# Side-chain substitutions in a minibinder against mannose-6-phosphate isomerase

The starting design is a 92-residue minibinder that lays its first strand alongside a strand of the target, mannose-6-phosphate isomerase from Bacillota, and rests its second helix on the neighboring surface. None of these binders has been made or assayed; all structures and binding effects are predictions.

Target sequence: MIRKAIEMIVDVHSEFLGGKGTLVNTHFLDKQNSAGTGRLFVKSTLSPGSSIGYHTHKGDLEVYYILSGKALVSDNGKESILEAGDSIYTPNGSSHSIENVGEVDLEYVALILFDRESV

Starting binder sequence: GKPPEYSVTIPDPSPNNKEEIIEIYSSVIAAADKAMEKFKDNPSLFNQFAKSKPVLIKIAKEKLKLSGGSLKDLKKVEPNPLYYKIKVEKLQ

This is the structural model for those sequences.
């Protein structure tokens, strides 16, 4: 199934998970097409100063991969600056946040997979 | 509990040409204006819709550009709820 950029489902969130400003998700998969393997595969856009609030993953894991812009991430409280080509992996039970600390839009890929290997 | 959030989803039918993008995004932007009027006495909701409107315009601009259109093609319309879902959860 080919999906052109104009056809992708978009959602817009304000103050997501206690964050600031606006998050836009452009969906590569809808819920019906994830086949129960995960719940999120998107390009995310945060406008300057916007963020996703600090939160804990329960039963799943998340990866961010930075496409463009400048992100301040928290990885269980340890802060780092990420730029294009950088990634952050948050395993099940860990917490993270992401903030656009640049002057242009922050764009990144976000993937949430369900954690099936917790032993 | 979970933090309060607002979201707008642009659901089925997904646009696949310029004319559909014009129709859908003109409606969604008008819906944001109607929401601001509806919630003019609720500063939290008003501000969330006010902040979302420039973002919706930017998305429309990008999709129109990809389809050969521009923001000048958008129209002043009454919102059509078939083109969007607005979700408001657990405001404090």
């Amino acid at each position: 199934m080919i999906r052109k950029a104009i056809e992708m489902i978009v959602d817009v969130h304000s103050e997501f998970l206690g964050g600031k400003g606006t998050l836009v998700n452009t969906h590569f998969l809808d819920k019906q097409n994830s086949a129960g393997t995960g719940r999120l595969f998107v390009k995310s856009t945060l406008s300057p100063g916007s963020s996703i609030g600090y939160h804990t993953h329960k039963g799943d894991l998340e990866v961010y991969y930075i496409l463009s812009g400048k992100a301040l991430v928290s990885d269980n409280g340890k802060e780092s600056i990420l730029e294009a080509g950088d990634s952050i992996y948050t395993p099940n039970g860990s917490s993270h946040s992401i903030e656009n600390v640049g002057e242009v839009d922050l764009e990144y890929v976000a993937l949430i997979l369900f954690d099936r290997e917790s032993v | 509990g979970k933090p309060p959030e607002y979201s707008v989803t642009i659901p089925d039918p997904s646009p696949n040409n310029k004319e559909e993008i014009i129709e859908i995004y003109s409606s969604v932007i008008a819906a944001a204006d109607k929401a601001m009027e509806k919630f003019k006495d609720n500063p939290s909701l008003f501000n969330q819709f006010a902040k979302s409107k420039p973002v919706l315009i930017k998305i429309a601009k990008e999709k129109l550009k990809l389809s050969g259109g521009s923001l000048k093609d958008l129209k002043k319309v009454e919102p059509n709820p078939l083109y969007y879902k607005i979700k408001v959860e657990k405001l404090q």

Binder Tyr6, Val8 and Ile10 form backbone hydrogen bonds with target Ser14, Val12 and Val10, respectively. From the binder's second helix, Gln48, Val55 and Ile59 lean on target Ser14, Thr22 and Val24, while binder Lys58 forms a salt bridge with target Asp105. Binder Ile21, Lys63 and Leu66 gather around target Ile6.

Each step modifies the incumbent, the best design so far.

## Step 1: Y25N

With Y25N, predicted binding is sharply reduced. Binder Tyr25, in the first helix, has no stable target contact, yet the asparagine variant cannot be placed reliably. Contacts do not explain this, though the aromatic ring may support the binder's own fold. Tyrosine stays.

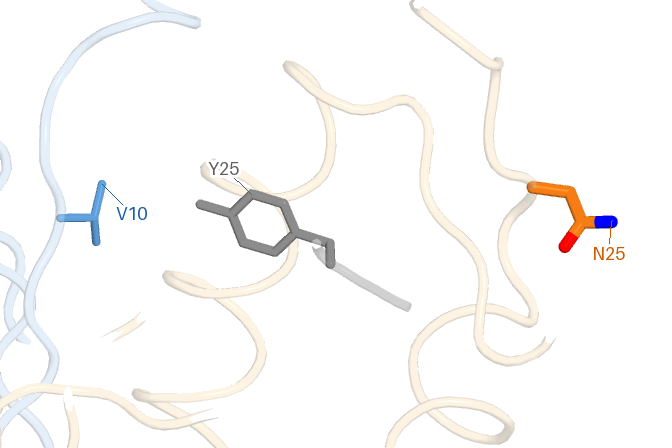
Y25N is overlaid on the earlier pose near target Val10, with the old side chain gray, the new one orange and target residues blue. The close-ups each come from a single predicted structure, whose polar contacts are dashed; only those that persist from model to model count as bonds in the text.

## Step 2: Q48Y

Q48Y is computed to be highly unfavorable. Binder Gln48 rests against target Ser14, whereas tyrosine leaves the binding arrangement uncertain. A bulky, rigid ring may fit poorly beside this small polar residue. The incumbent keeps glutamine.

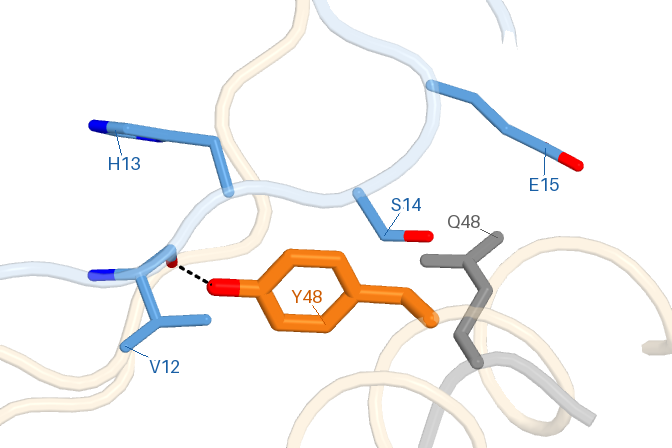
Q48Y is shown with target Val12, His13, Ser14 and Glu15.

## Step 3: V8N and N17M

Together, V8N and N17M make the modelled interface deteriorate severely. Binder Val8 pairs with target Val12, and binder loop residue Asn17 grazes target Ile6; the variant has no dependable placement. Asparagine favors strands less than valine does, which could weaken the pairing, but neither substitution is isolated. Both are dropped.

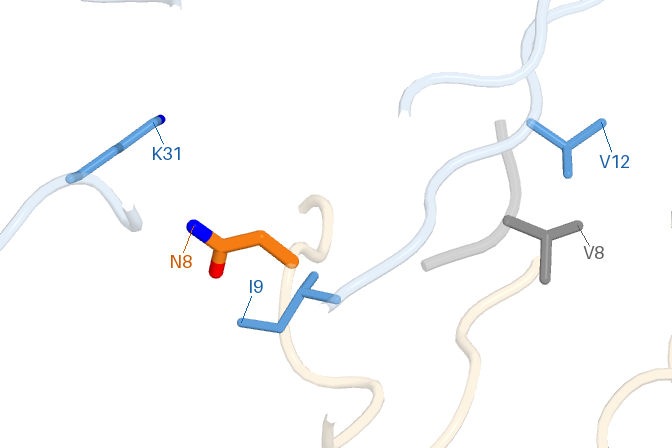
V8N is superimposed on the earlier pose with target Ile9, Val12 and Lys31.

## Step 4: L66A

Predicted affinity decreases greatly with L66A. Binder Leu66 reaches from the second helix to target Ile6, and the alanine variant's position is unresolved. A lone methyl group probably cannot cover that hydrophobic side chain as leucine does. Leucine is retained.

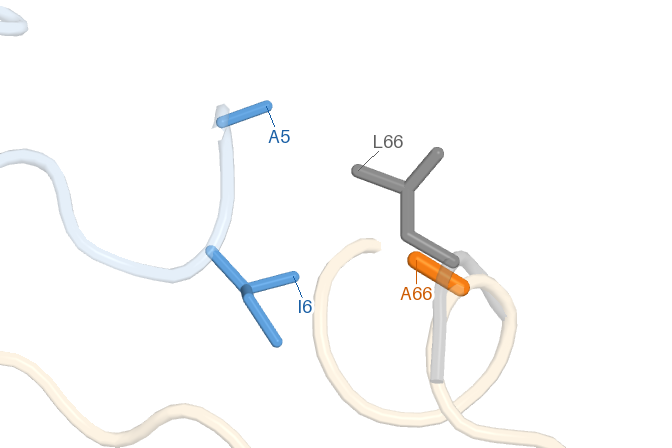
L66A appears beside target Ala5 and Ile6.

## Step 5: P3L and V55I

The combination of P3L and V55I is predicted to be damaging. Binder Pro3, in a loop, has no lasting target contact, while binder Val55 meets target Thr22. The variant's placement is too uncertain to assign contacts. Isoleucine might crowd the interface, or losing proline might loosen the loop. Neither is adopted.

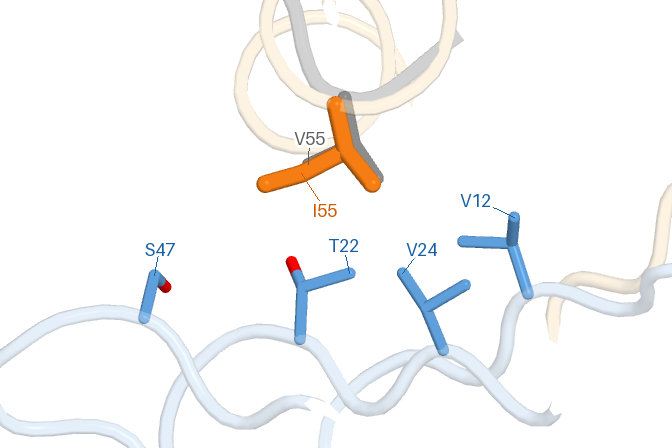
V55I is drawn with target Val12, Thr22, Val24 and Ser47.

## Step 6: L66M

L66M is predicted to be severely damaging. Binder Leu66 lies against target Ile6, but methionine yields no reliable complex. Since both small alanine and flexible methionine fare badly, this position seems to need leucine's branched shape as well as its hydrophobicity. The starting design remains the incumbent.

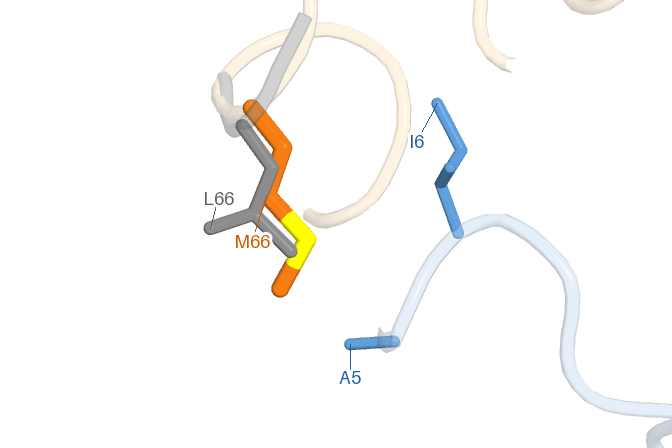
L66M is shown next to target Ala5 and Ile6.

## Step 7: D12V and S67A

With D12V and S67A, the modelled interface improves greatly. Neither original residue holds a steady target contact. Now binder Val12 forms a backbone hydrogen bond with target Val10 and packs against it, while binder Ala67, in the second helix, meets target Ile6. Nonpolar side chains plausibly suit both hydrophobic spots, though their contributions cannot be separated.

The pose also shifts, moving the strand register (which residue faces which) by two: binder Ile10 now pairs with target Val12, and binder Val8 with target Ser14. Binder Glu5 and Tyr6 lose their contacts, while binder Pro4 reaches target Glu15 and Gly18, and binder Ser7 bonds to the backbone of target Ser14. This variant becomes the incumbent.

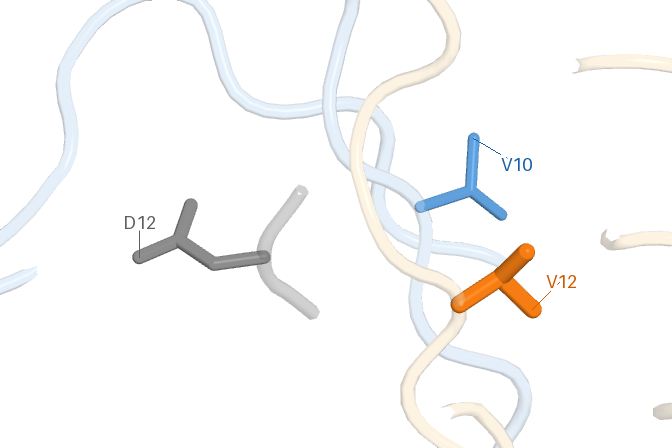
D12V is shown at target Val10, with the old binder laid onto the new pose.

## Step 8: I10K and S14I

Predicted binding is heavily reduced by I10K with S14I. Binder Ile10 pairs with target Val12, and binder Ser14, in a loop, hydrogen-bonds to the backbone of target Glu7. No trustworthy arrangement emerges for the variant. Lysine brings charge to a hydrophobic stretch, and isoleucine lacks serine's hydroxyl; either could be responsible. Both are discarded.

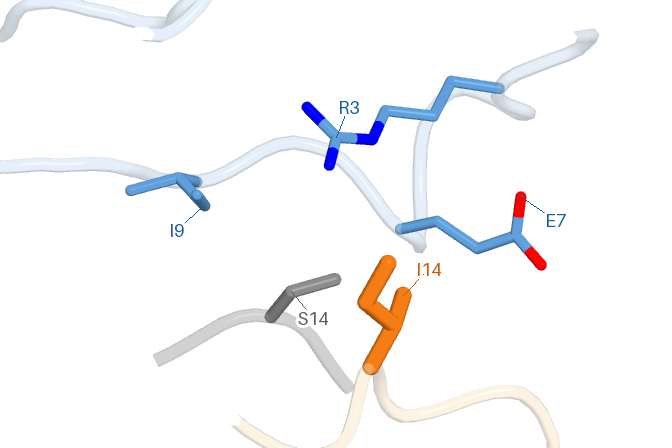
S14I is overlaid on the earlier pose near target Arg3, Glu7 and Ile9.

## Step 9: N16S and N17S

N16S and N17S leave predicted binding essentially unchanged. Both binder loop asparagines brush target Ile6, and Asn16 also brushes target Glu7. The shorter serines keep only the Glu7 touch, and binder Leu56 loses contact with target Val12. These asparagines appear to contribute little, and the incumbent stands.

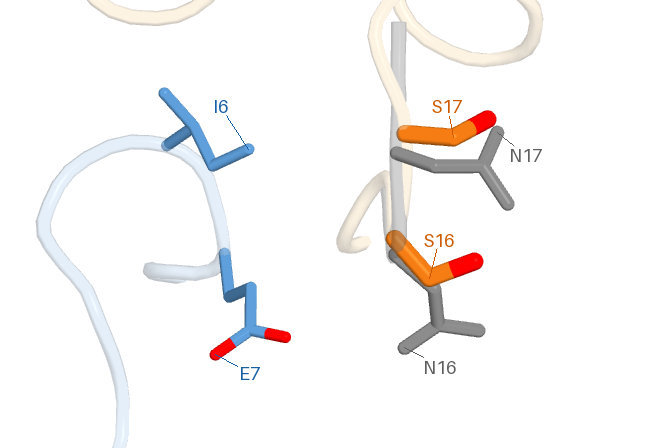
N16S and N17S appear with target Ile6 and Glu7.

## Step 10: V8T

Predicted affinity increases substantially with V8T. Either residue at this binder strand position pairs with target Ser14 through the backbone. Binder Ser52 gains a hydrogen bond to that serine as binder Ser7 and Gln48 lose theirs, and Ser7 settles against target Glu15. Threonine keeps valine's strand-friendly branching and adds a hydroxyl, which may suit these polar surroundings. Thr8 is carried forward.

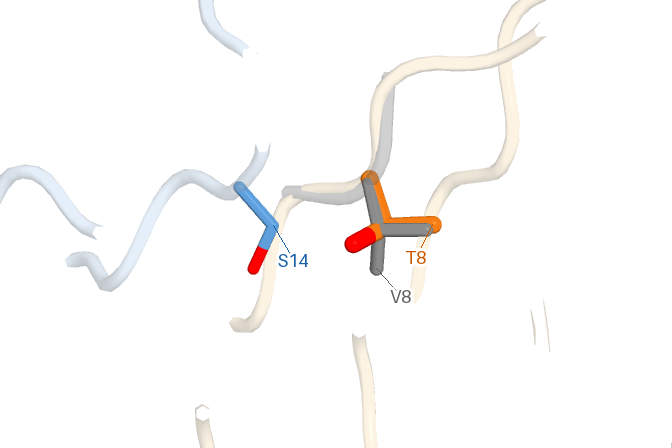
V8T is drawn beside target Ser14.

## Step 11: Q48N

Q48N is predicted to be tolerated, with no clear gain. Binder Gln48 contacts target Ser14 and Glu15; the shorter asparagine keeps only Ser14, adding a backbone-mediated hydrogen bond. Binder Lys51 gains a salt bridge with target Glu15, while binder Ser7 leaves Glu15 to bond with target Ser14. The exchanges seem to balance, and Gln48 stays.

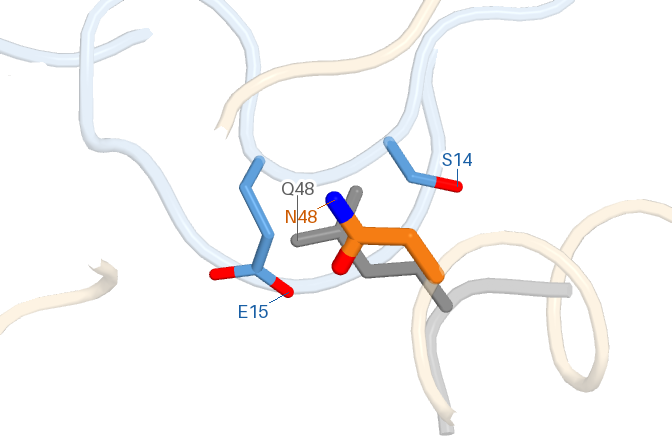
Q48N is shown with target Ser14 and Glu15.

## Step 12: S7N and K58E

The modelled interface deteriorates with S7N and K58E. Binder Ser7's packing against target Glu15 gives way to glancing contacts from target Ser14 through Leu17. Binder Glu58 loses lysine's salt bridge with target Asp105, although binder Gln48 gains a hydrogen bond to target Ser14. Placing a negative charge near aspartate is a plausible cause, but S7N may contribute. Neither is kept.

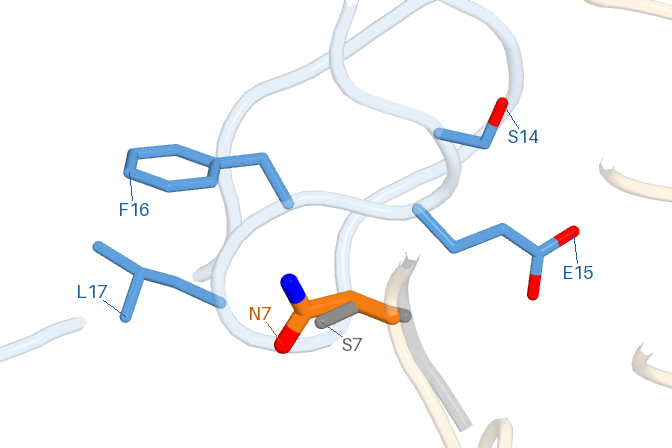
S7N appears alongside target Ser14, Glu15, Phe16 and Leu17.

## Step 13: Y25L and Q48R

Combining Y25L and Q48R is computed to be very unfavorable. Binder Leu25 loses tyrosine's faint touch on target Val10. Binder Arg48 still meets target Ser14 and, like binder Lys51, gains a salt bridge with target Glu15. Among other shifts, binder Pro15 leaves target Ile6 and binder Ser52 loses its bond to target Ser14.

New salt bridges thus do not guarantee a better prediction. Lost aromatic support or extra bulk at position 48 may outweigh them. The incumbent is retained.

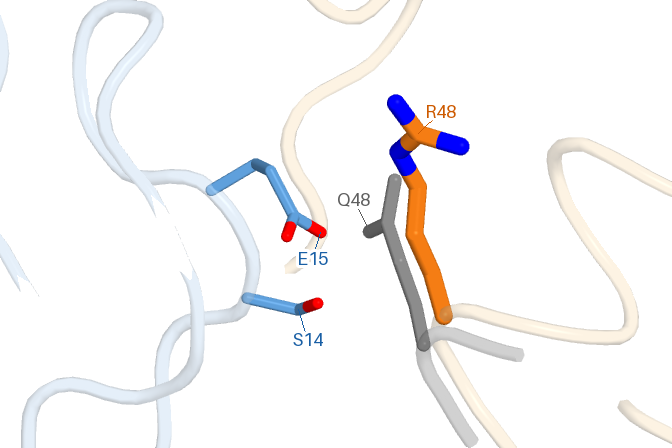
Q48R is drawn with target Ser14 and Glu15.

## Step 14: P11T and K51R

P11T with K51R is predicted to be advantageous. In the binder strand, Pro11 only skims target Val10 and Asp11, whereas Thr11 hydrogen-bonds to Asp11. In the second helix, binder Lys51 grazes target Thr22, whereas Arg51 forms a salt bridge with target Glu15 and lies against target Gly21.

Binder Thr9 also gains contact with target Asp11, and binder Ile59 replaces binder Val12 in packing against target Val10. Threonine probably suits a paired strand better than proline, and arginine offers longer reach, but either could account for the gain. Both enter the incumbent.

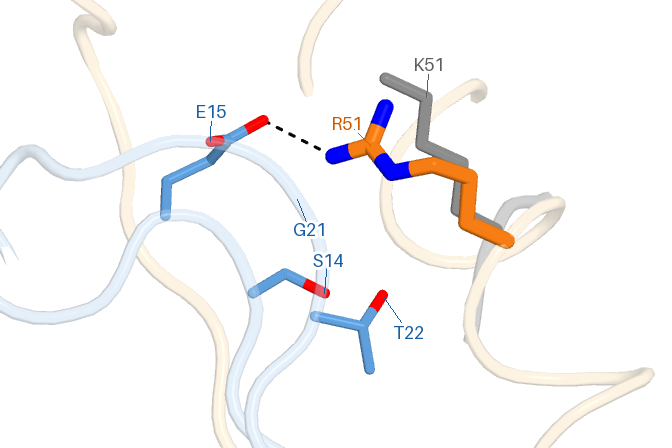
K51R is shown among target Ser14, Glu15, Gly21 and Thr22.

## Step 15: T8V

Predicted affinity decreases with the reversion T8V. Binder position 8 keeps its backbone pairing with target Ser14 and no other contacts change, so contacts do not explain the loss. The result agrees with step 10 in preferring threonine, which stays.

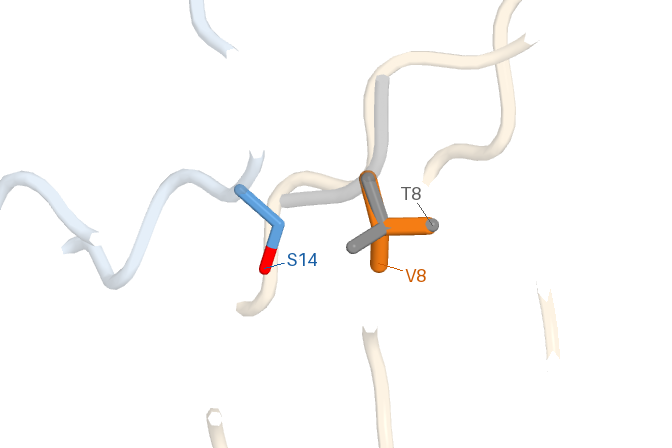
T8V appears next to target Ser14.

## Step 16: Q48N and R51M

Predicted binding is about the same with Q48N and R51M. Binder Asn48 again trades contact with target Glu15 for a hydrogen bond to target Ser14. Binder Met51 loses the salt bridge but rests on target Glu15 and Gly21, and binder Leu56 gains contact with target Val12. Packing may compensate for the missing charge pair. The incumbent does not change.

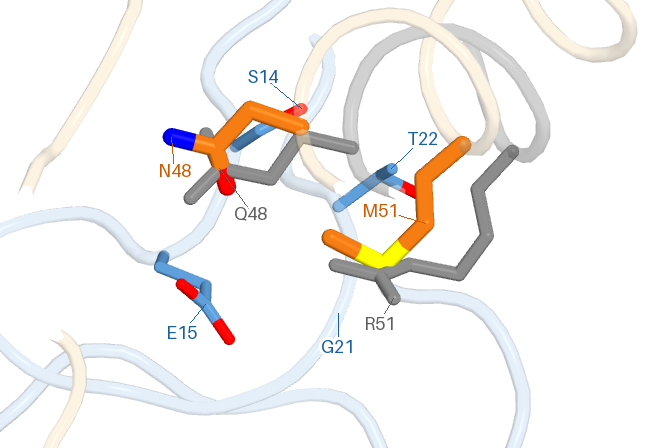
R51M and Q48N are drawn with target Ser14, Glu15, Gly21 and Thr22.

## Step 17: S14Y

S14Y is computed to be unfavorable. Binder Ser14 hydrogen-bonds to the backbone of target Glu7; tyrosine instead lies against target Glu7 and Ile9, and binder Pro15 loses its Glu7 contact. Consistent with step 8, a small hydrogen-bonding residue seems to suit this loop better than a bulky one. Serine remains.

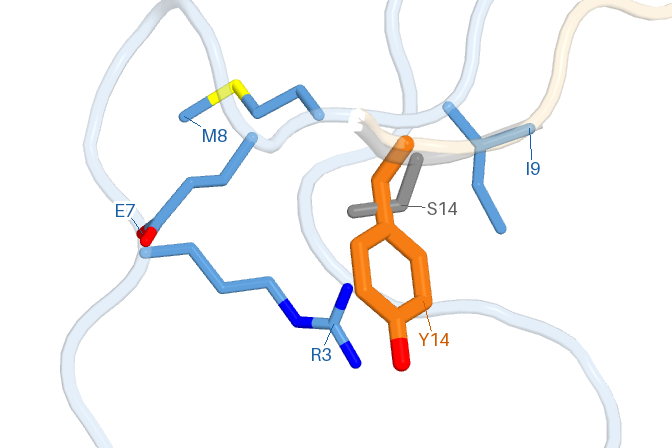
S14Y is shown near target Arg3, Glu7, Met8 and Ile9.

## Step 18: K38E and E78P

K38E and E78P are predicted to be tolerated, with no evident benefit. Binder position 38, in the first helix, and position 78, in a loop, lack persistent target contacts before and after, which probably explains the indifference. Neither substitution is carried forward.

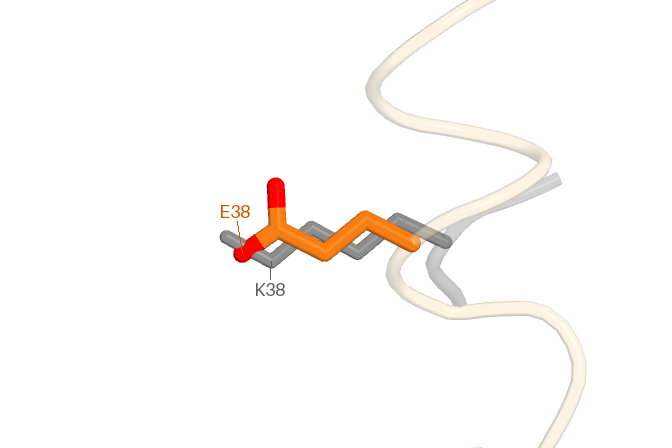
K38E is shown with no target residue close enough to draw.

## The resulting design

The best design overall is the incumbent from step 14, carrying V8T, P11T, D12V, K51R and S67A. Its predicted binding is greatly improved over the start, and its interface is modelled with confidence.

Final binder sequence: GKPPEYSTTITVPSPNNKEEIIEIYSSVIAAADKAMEKFKDNPSLFNQFARSKPVLIKIAKEKLKLAGGSLKDLKKVEPNPLYYKIKVEKLQ

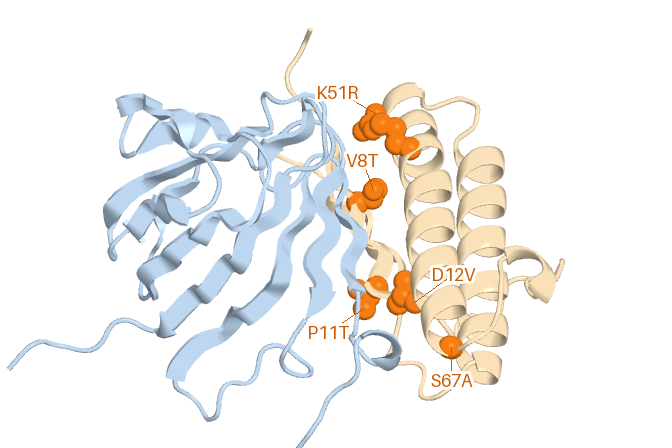
The whole final complex shows the target in pale blue and the binder in pale orange, with side chains that differ from the start as orange spheres.

## What this target wants from a binder

The predictions favor a binder strand whose Thr8, Ile10 and Val12 pair with target Ser14, Val12 and Val10. Branched, strand-forming side chains suit this stretch: polar at position 8, hydrophobic at 10 and 12, and threonine at 11 beside target Asp11. Of these preferences, only Thr8 is isolated by a single substitution.

Around target Ile6, they favor nonpolar cover from binder Pro15, Ile21, Leu66 and Ala67, with binder Ser14 and Lys63 hydrogen-bonding to the nearby target backbone. Along the second helix, the favored binder has an amide at 48, serine at 52 for target Ser14, a long side chain at 51 for target Glu15, hydrophobic Val55 and Ile59, and Lys58 opposite target Asp105.

The predictions argue against replacing binder Leu66 or Tyr25 and against bulky residues at binder positions 14 and 48. Less directly, because the evidence comes from paired substitutions, they discourage charge at binder positions 10 and 12 and an acidic residue at 58.